Student: Which surface of the target, a bacterial CBS domain-containing protein, does this nanobody cover?

The target sequence is MNSIYEHMSSPVLFIGSELKAKDGIAKMIKNNISSLLVKKNGKYVGILTKTDWVDMVIKEVCDPNTVKVSETMVNPIIKIDMNETMAKASSLFEERYIRHLAVTRNDEIVGILSVKDLEKYYCQLHDKVGIAHY

The starting nanobody is EVQLVESGGGLVQPGGSLRLSCAASDYGFIINAMGWYRQAPGKGREFVAAINNEGTPRYADSVKGRFTISRDNSKNTVYLQMNSLRAEDTAVYYCAAWMLSSTRTTYWGQGTQVTVSS

Here is the predicted structure of the unmutated complex.
């Protein structure tokens, strides 16, 4: 019932690793999404997120106009099967100190799940029960 | 957990040079960028320079052309070569390390004092 495939972002969008990170941010804005998979040589190698890019820019550790996707992506990709539960995803976010998971079907990436997707799921669950607890 | 140890601070005359170094102790995590911030008395902490794991440096405008950041990835060590030092460069210099896997994980050193006075 509360399987990851019901809450993941799909289909996946991507960007090439050698492009400018700001072009990835522009693609996210155009498509109303907050993360992209990163491709290099036909393979997915990382995840670019709006939050990580913003954090690097605010901390001034990169030039927002020139930094490449490869320089701002999270790598390697951490994967989870689409039929796993949201609770399993929650454990993995906490254990691995990550905010995004690549969701797989038969080892092929088909979606992205974020901590925000998890937060939305649990907020909806708490609202239905009417109790302020986790 | 990443621990950062700075060294190389001290007292120097205007126009002089210092070289700061910062070693990260944690081999088990990918440190995606390392850099330096500074804090003068009564002021906020400000960015000085950073270098990422691809070797791309970035500098604050106030230090461009005078400071050079470099990284020895084999030792998880960054260096800040500070030339043509000025009185306004006087500050505590803090090493920072940033891990892209978590936006909540900026590791800070304890700081090293740089004083530029005649």
């Amino acid at each position: 019932m509360n399987s990851i495939y019901e809450h993941m972002s799909s289909p996946v969008l991507f960007i090439g690793s050698e492009l400018k990170a700001k072009d990835g941010i522009a693609k996210m804005i155009k498509n109303n999404i907050s993360s992209l998979l990163v491709k290099k040589n036909g393979k997915y190698v990382g995840i670019l997120t709006k939050t990580d890019w913003v954090d690097m820019v605010i901390k001034e550790v990169c030039d927002p106009n020139t930094v490449k996707v490869s320089e701002t992506m999270v790598n390697p990709i951490i994967k989870i099967d689409m039929n796993e539960t949201m609770a399993k995803a929650s454990s993995l976010f906490e254990e691995r100190y990550i905010r995004h998971l690549a969701v797989t079907r038969n080892d092929e990436i088909v979606g992205i799940l974020s901590v925000k997707d998890l937060e939305k799921y649990y907020c909806q669950l708490h609202d239905k029960v009417g109790i302020a607890h986790y | 957990e990443v621990q950062l140890v700075e060294s190389g601070g001290g007292l120097v005359q205007p126009g002089g040079s210092l070289r700061l170094s910062c070693a990260a102790s944690d081999y088990g995590f990918i440190i995606n960028a390392m850099g330096w911030y500074r804090q003068a008395p009564g002021k906020g902490r400000e960015f000085v320079a950073a270098i990422n794991n691809e070797g791309t440096p970035r500098y604050a405008d106030s230090v461009k052309g005078r400071f050079t950041i470099s990284r020895d990835n084999s030792k998880n060590t960054v260096y800040l070569q500070m030339n043509s030092l000025r009185a306004e460069d006087t500050a505590v210099y803090y090493c920072a390390a940033w891990m892209l896997s978590s936006t909540r994980t900026t590791y800070w050193g304890q700081g090293t004092q740089v004083t530029v006075s005649s």

Tutor: It covers a patch of helices and loops where the target's hydrophobic M56 and V61 lie among charged K59, E60, K68 and E71. The binder meets it with its framework and its CDR2 and CDR3 loops. All structures and outcomes here come from computation, with nothing measured by experiment. Numbering runs sequentially along each chain, without an antibody scheme.

Student: Call the best design so far the baseline. What does R58N/S101G do? In CDR2, R58 hydrogen-bonds to the target's E60 backbone and rests against E60, V61 and C62. In CDR3, S101 only grazes target Y97, I98 and R99.

Tutor: Predicted binding is stronger, and this becomes the baseline. N58 keeps the backbone bond, while the G101 backbone bonds to target D52 and R99. Binder S102 now bonds to target R99, and binder T103 and R104 reach target Y97. Glycine may let the loop settle closer, though the changes aren't separated.

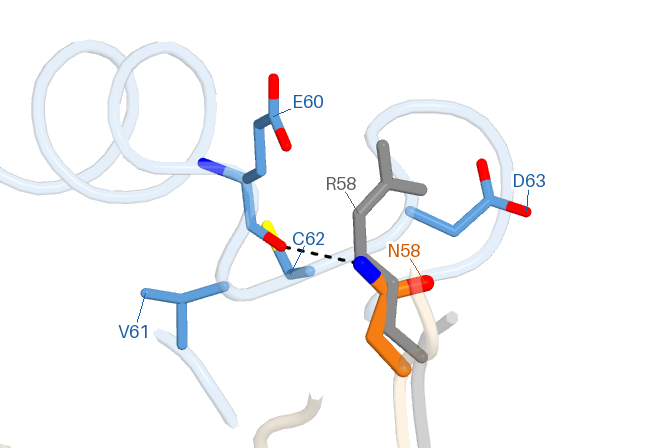
R58N beside target E60, V61, C62 and D63, with the old side chain gray, the new one orange and target residues blue. Only one of the repeated predictions is pictured each time, with dashes for its possible hydrogen bonds; the text counts only contacts that most of the models share.

Student: And N58Q/S102D? N58 holds the target's E60 backbone, while S102 in CDR3 bonds to target Y97 and R99.

Tutor: The calculation strongly disfavors it. No reliable placement emerges, so there are no contacts to interpret. The longer amide or the added charge could be responsible.

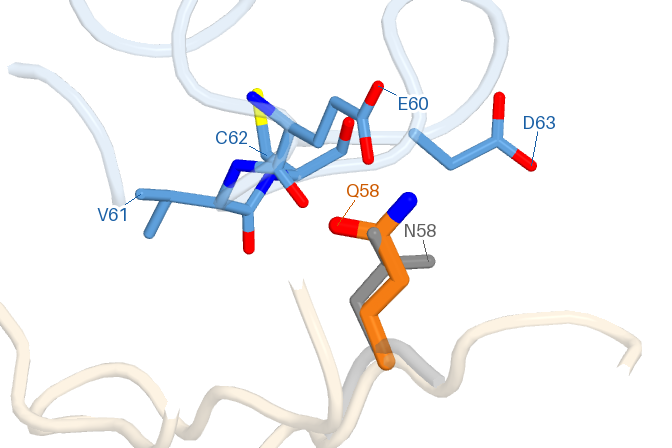
N58Q laid onto the earlier design's pose, near target E60, V61, C62 and D63.

Student: T103 in CDR3 bonds to target Y97, backbone to backbone. What about T103E?

Tutor: The modelled interaction gets weaker. E103 keeps that bond and even leans against Y97, so lost contacts aren't the explanation. A negative charge may be unwelcome near the target's E94.

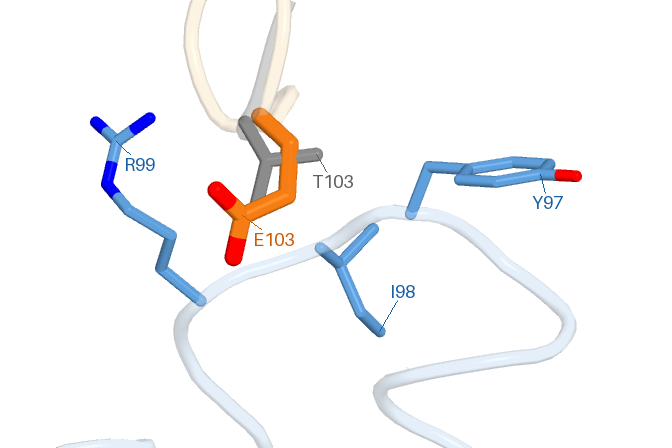
T103E with target Y97, I98 and R99.

Student: In CDR1, I30 just brushes target N75 and P76. How does I30L fare?

Tutor: Predicted binding is weaker. L30 gains a backbone bond with target N75, and binder F29 and N32 find new contacts. But binder N58 loses its packing with target V61 and C62, and binder R104 leaves target Y97. The gains around CDR1 apparently come at the other loops' expense.

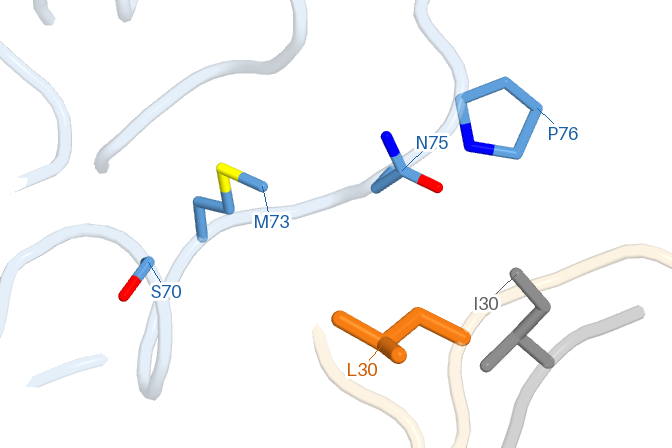
I30L with target S70, M73, N75 and P76.

Student: What about L100I/G101E in CDR3? L100 sits against target D52, M56 and T72, and the G101 backbone bonds to target D52 and R99.

Tutor: It is heavily disfavored by the calculation, with no trustworthy arrangement of the complex. Branching near the backbone at 100 might fit poorly, or glutamate might repel target D52.

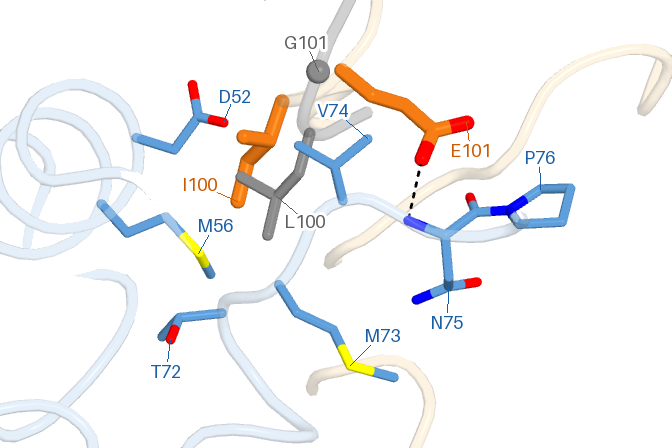
L100I/G101E amid target D52, M56, T72 and neighboring residues.

Student: And G101Y alone, at that same glycine bonded to target D52 and R99?

Tutor: Predicted binding is much weaker, and the binder's position is uncertain. Perhaps this loop has trouble accommodating a rigid aromatic ring, though that needn't apply to every side chain.

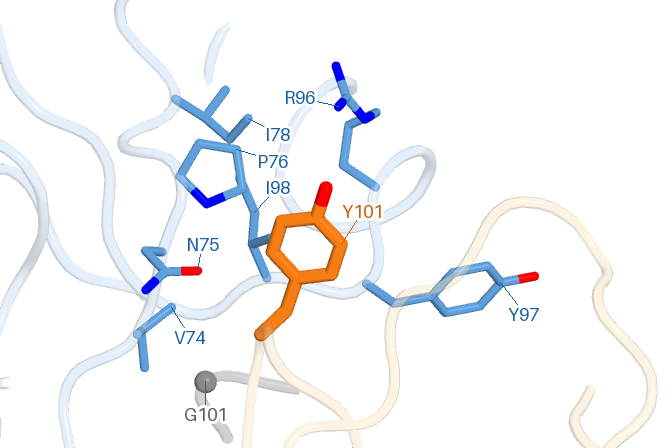
G101Y near target residues including V74, P76, Y97 and I98.

Student: N52 in CDR2 hydrogen-bonds to target E71, and T105 in CDR3 to target K59. What does N52L/T105M do?

Tutor: The modelled interaction is about the same, so the baseline stays. Those bonds give way to packing, L52 with target C62 and E71, and M105 with target T51 and D55. Binder N32 gains a bond to the target's M73 backbone, while binder E54 loses its salt bridge to target K68. Gains and losses seem to cancel.

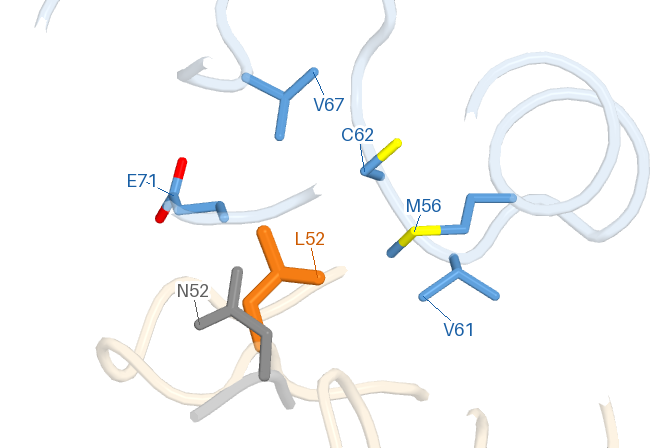
N52L with target M56, V61, C62, V67 and E71.

Student: How about N32I/A50G? N32 in CDR1 skims target M73, and A50 in CDR2 lies against target V61.

Tutor: The calculation disfavors it by a wide margin and gives no dependable pose. Glycine removes the methyl group that meets V61, and isoleucine replaces a polar amide with hydrophobic bulk. Either might matter.

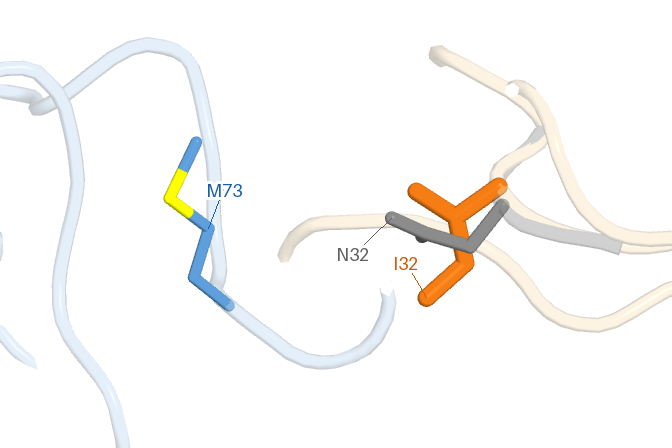
N32I laid onto the earlier design's pose, beside target M73.

Student: And E54L/G101S? E54 in CDR2 pairs with target K68 and bonds to S70, but lies near the like-charged E71. G101 bonds to target D52 and R99.

Tutor: Predicted binding is far weaker, with no convincing pose. Leucine cannot form the salt bridge, and serine reverses part of the earlier successful variant, so both are suspects.

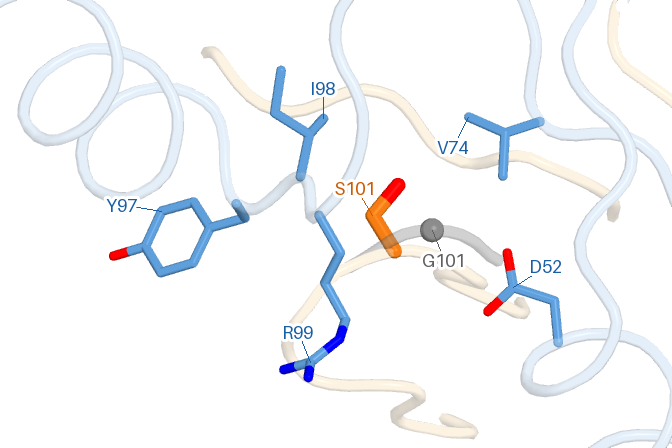
G101S with target D52, V74, Y97, I98 and R99.

Student: What happens with A50Q/L100V? A50 touches target V61, and L100 touches target D52, M56 and T72.

Tutor: The modelled interaction gets weaker. Q50 bonds to the V61 backbone, but the shorter V100 meets target D52 and V74, giving up M56 and T72. The binder shifts, and its framework residues Y37 and F47 lose target K59 and E60. Those losses probably outweigh the new bond.

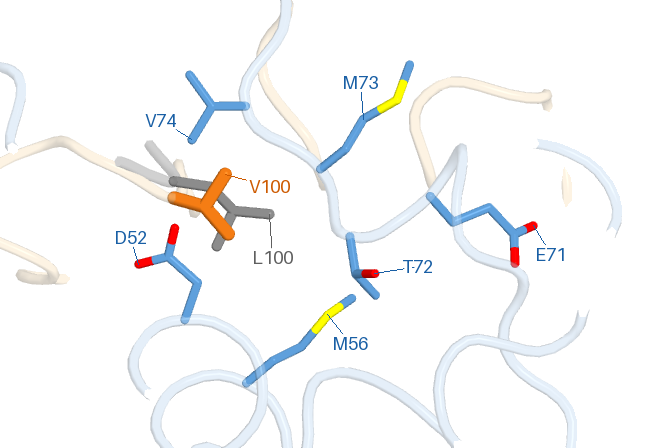
L100V among target residues including D52, M56, T72 and V74.

Student: What about I30P/N52T? I30 lightly touches target N75 and P76, and N52 bonds to target E71.

Tutor: This variant is favored by the calculation and becomes the baseline. P30 and T52 make much the same contacts as their predecessors. Elsewhere, binder N32 bonds to the target's M73 backbone and binder T103 settles against target Y97, while some other packing is lost. Proline might stiffen CDR1, but the contacts don't clearly explain the gain.

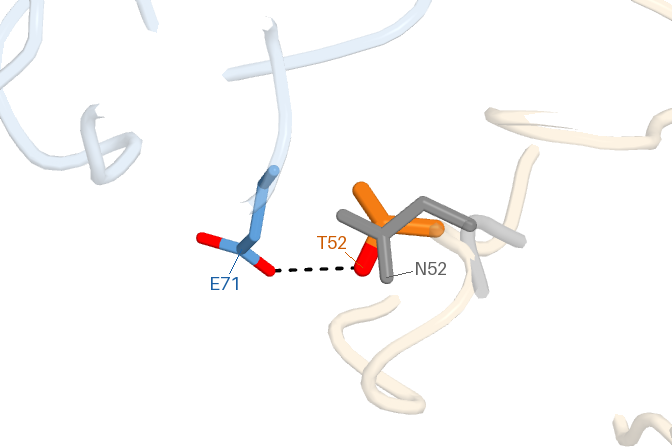
N52T beside target E71.

Student: E54 still pairs with target K68 and bonds to S70, close to E71. What does E54W do?

Tutor: Predicted binding is weaker. Tryptophan lies against target S70 and E71, without the salt bridge or hydrogen bond. Those polar links seem worth more than relief from the nearby negative charge.

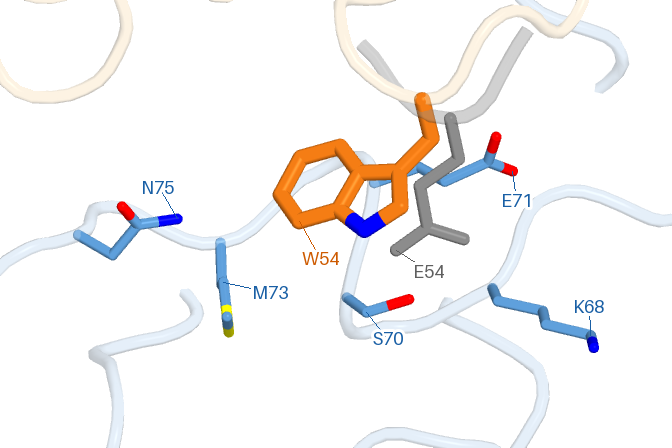
E54W with target K68, S70, E71, M73 and N75.

Student: And T56S/G101K? T56 in CDR2 bonds to target E71, and G101 to target D52 and R99.

Tutor: Predicted binding is essentially unchanged, and neither change is kept. S56 preserves the bond to E71. K101 rests against target Y97 and has a backbone bond to R99, while binder S102 takes over T103's contacts with Y97. So glycine isn't indispensable here: the loop appears able to rearrange around a flexible lysine.

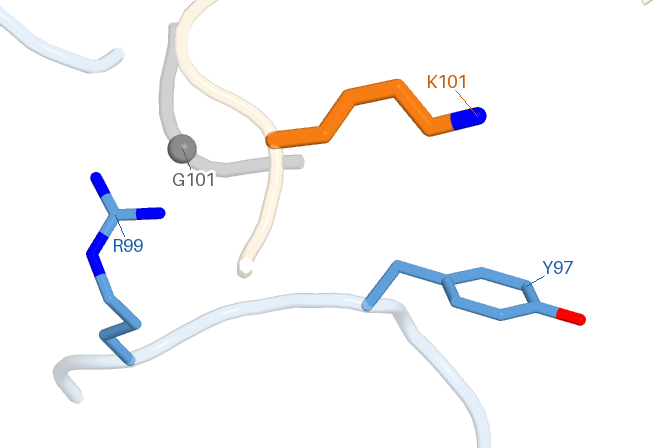
G101K with target Y97 and R99, the old binder laid onto the new pose.

Student: How does N53H/E54N fare? N53 in CDR2 hardly reaches target S70 and E71, while E54 has its salt bridge to target K68.

Tutor: It is disfavored by the calculation. H53 finds no lasting partner. N54 keeps the bond to S70 but lacks the salt bridge, which suggests that a neutral amide can't substitute for the charge.

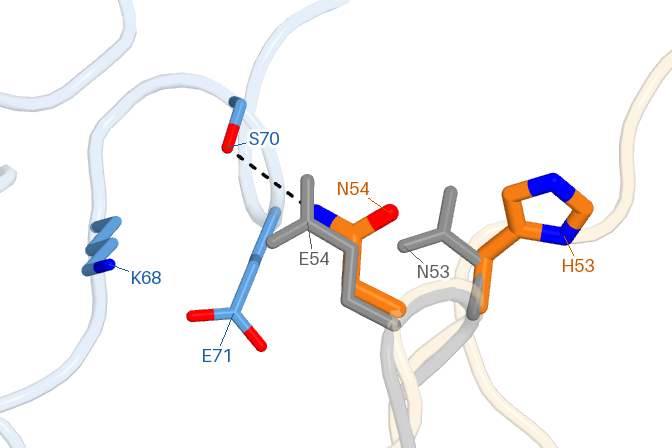
N53H/E54N with target K68, S70 and E71.

Student: What about E54T/N58G? E54 engages target K68 and S70, and N58 meets the target's E60 backbone and C62.

Tutor: The modelled interaction gets much weaker, and the binder can't be placed reliably. Removing both polar anchors from CDR2 is a plausible cause.

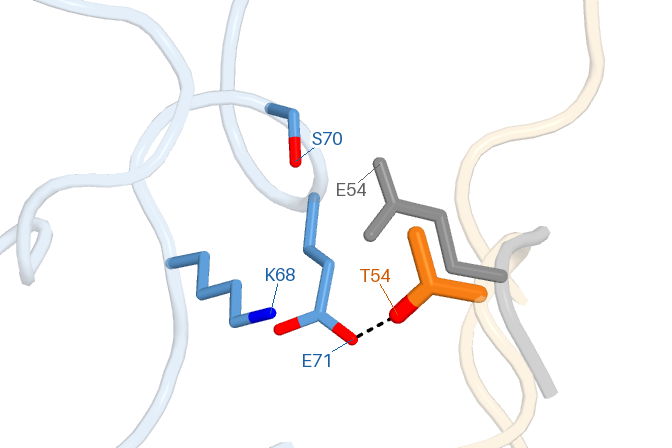
E54T with target K68, S70 and E71.

Student: And N53D/E54Y, with N53 at the fringe of target S70 and E71, and E54 paired with target K68?

Tutor: Predicted binding is far weaker. D53 has no stable contact, and Y54 merely lies against S70 and E71. Binder N32 also loses its bond to target M73. Besides the missing salt bridge, an unpaired acid near E71 may be costly.

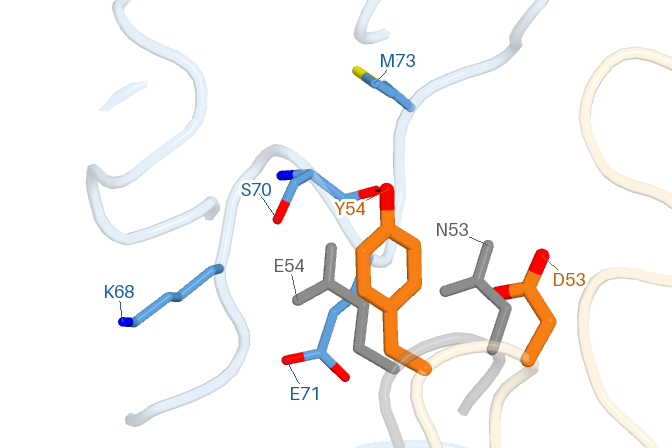
N53D/E54Y with target K68, S70, E71 and M73.

Student: A50 touches target V61, and N58 bonds to the target's E60 backbone. What does A50V/N58Q do?

Tutor: The calculation strongly disfavors it. V50 still meets V61, and Q58 bonds to the backbones of target E60 and D63, but binder F47 loses contact with E60. Larger side chains may disturb the framework's seating, though the contacts hardly explain so large a drop.

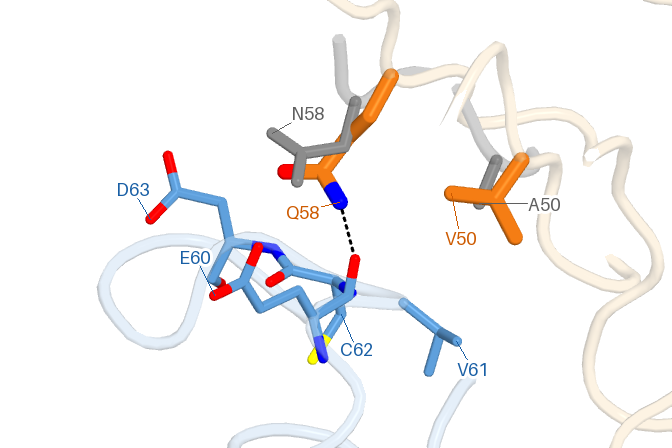
A50V/N58Q with target E60, V61, C62 and D63.

Student: What about T103R? T103 rests against target Y97 and shares a backbone bond with it.

Tutor: Predicted binding is much stronger, making this the baseline. R103 keeps the Y97 contacts, forms a salt bridge with target E94, bonds to the backbones of target F93 and I98, and lies along target R99. Binder F29 and L100 gain packing, although G101 loses its bond to R99. Arginine's long reach and positive, hydrogen-donating tip seem to suit this site, consistent with glutamate's poorer result.

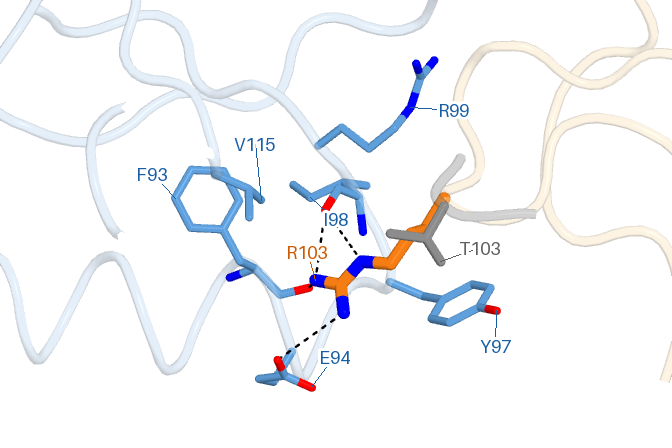
T103R with target F93, E94, Y97, I98, R99 and V115.

Student: Which design comes out best overall?

Tutor: The one carrying I30P/N52T/R58N/S101G/T103R. Its predicted binding is far stronger than the starting nanobody's, and its interface is modelled with confidence.

Its sequence is EVQLVESGGGLVQPGGSLRLSCAASDYGFPINAMGWYRQAPGKGREFVAAITNEGTPNYADSVKGRFTISRDNSKNTVYLQMNSLRAEDTAVYYCAAWMLGSRRTTYWGQGTQVTVSS

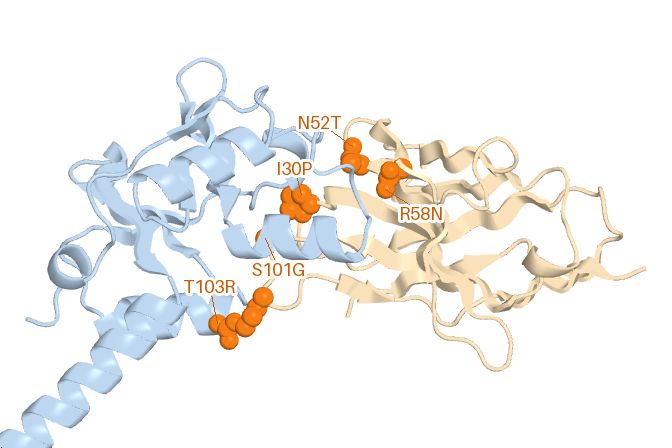
The whole final complex, with the target pale blue, the binder pale orange and side chains that differ from the start as orange spheres.

Student: So what does this target want from a binder?

Tutor: The predictions most clearly favor complementary charges: arginine at binder position 103, reaching target E94 and the nearby backbone, and glutamate at 54, facing target K68. Single changes support both.

They also favor a design with leucine at 100 against target M56 and T72 through V74, alanine at 50 against target V61, and asparagine at 58 on the target's E60 backbone. Small polar residues at 52 and 56 bond to target E71, and framework Y37 and F47 hold target K59 and E60. Proline at 30 and glycine at 101 may help shape the loops. Most changes at these positions come in pairs, so individual credit is less certain.

The calculation argues against glutamate at 103, tyrosine at 101, leucine at 30 and neutral replacements at 54. More tentatively, it disfavors resizing 50, glutamine or glycine at 58, and isoleucine or valine at 100. A new contact is no guarantee of stronger predicted binding, especially when established ones are lost along the way.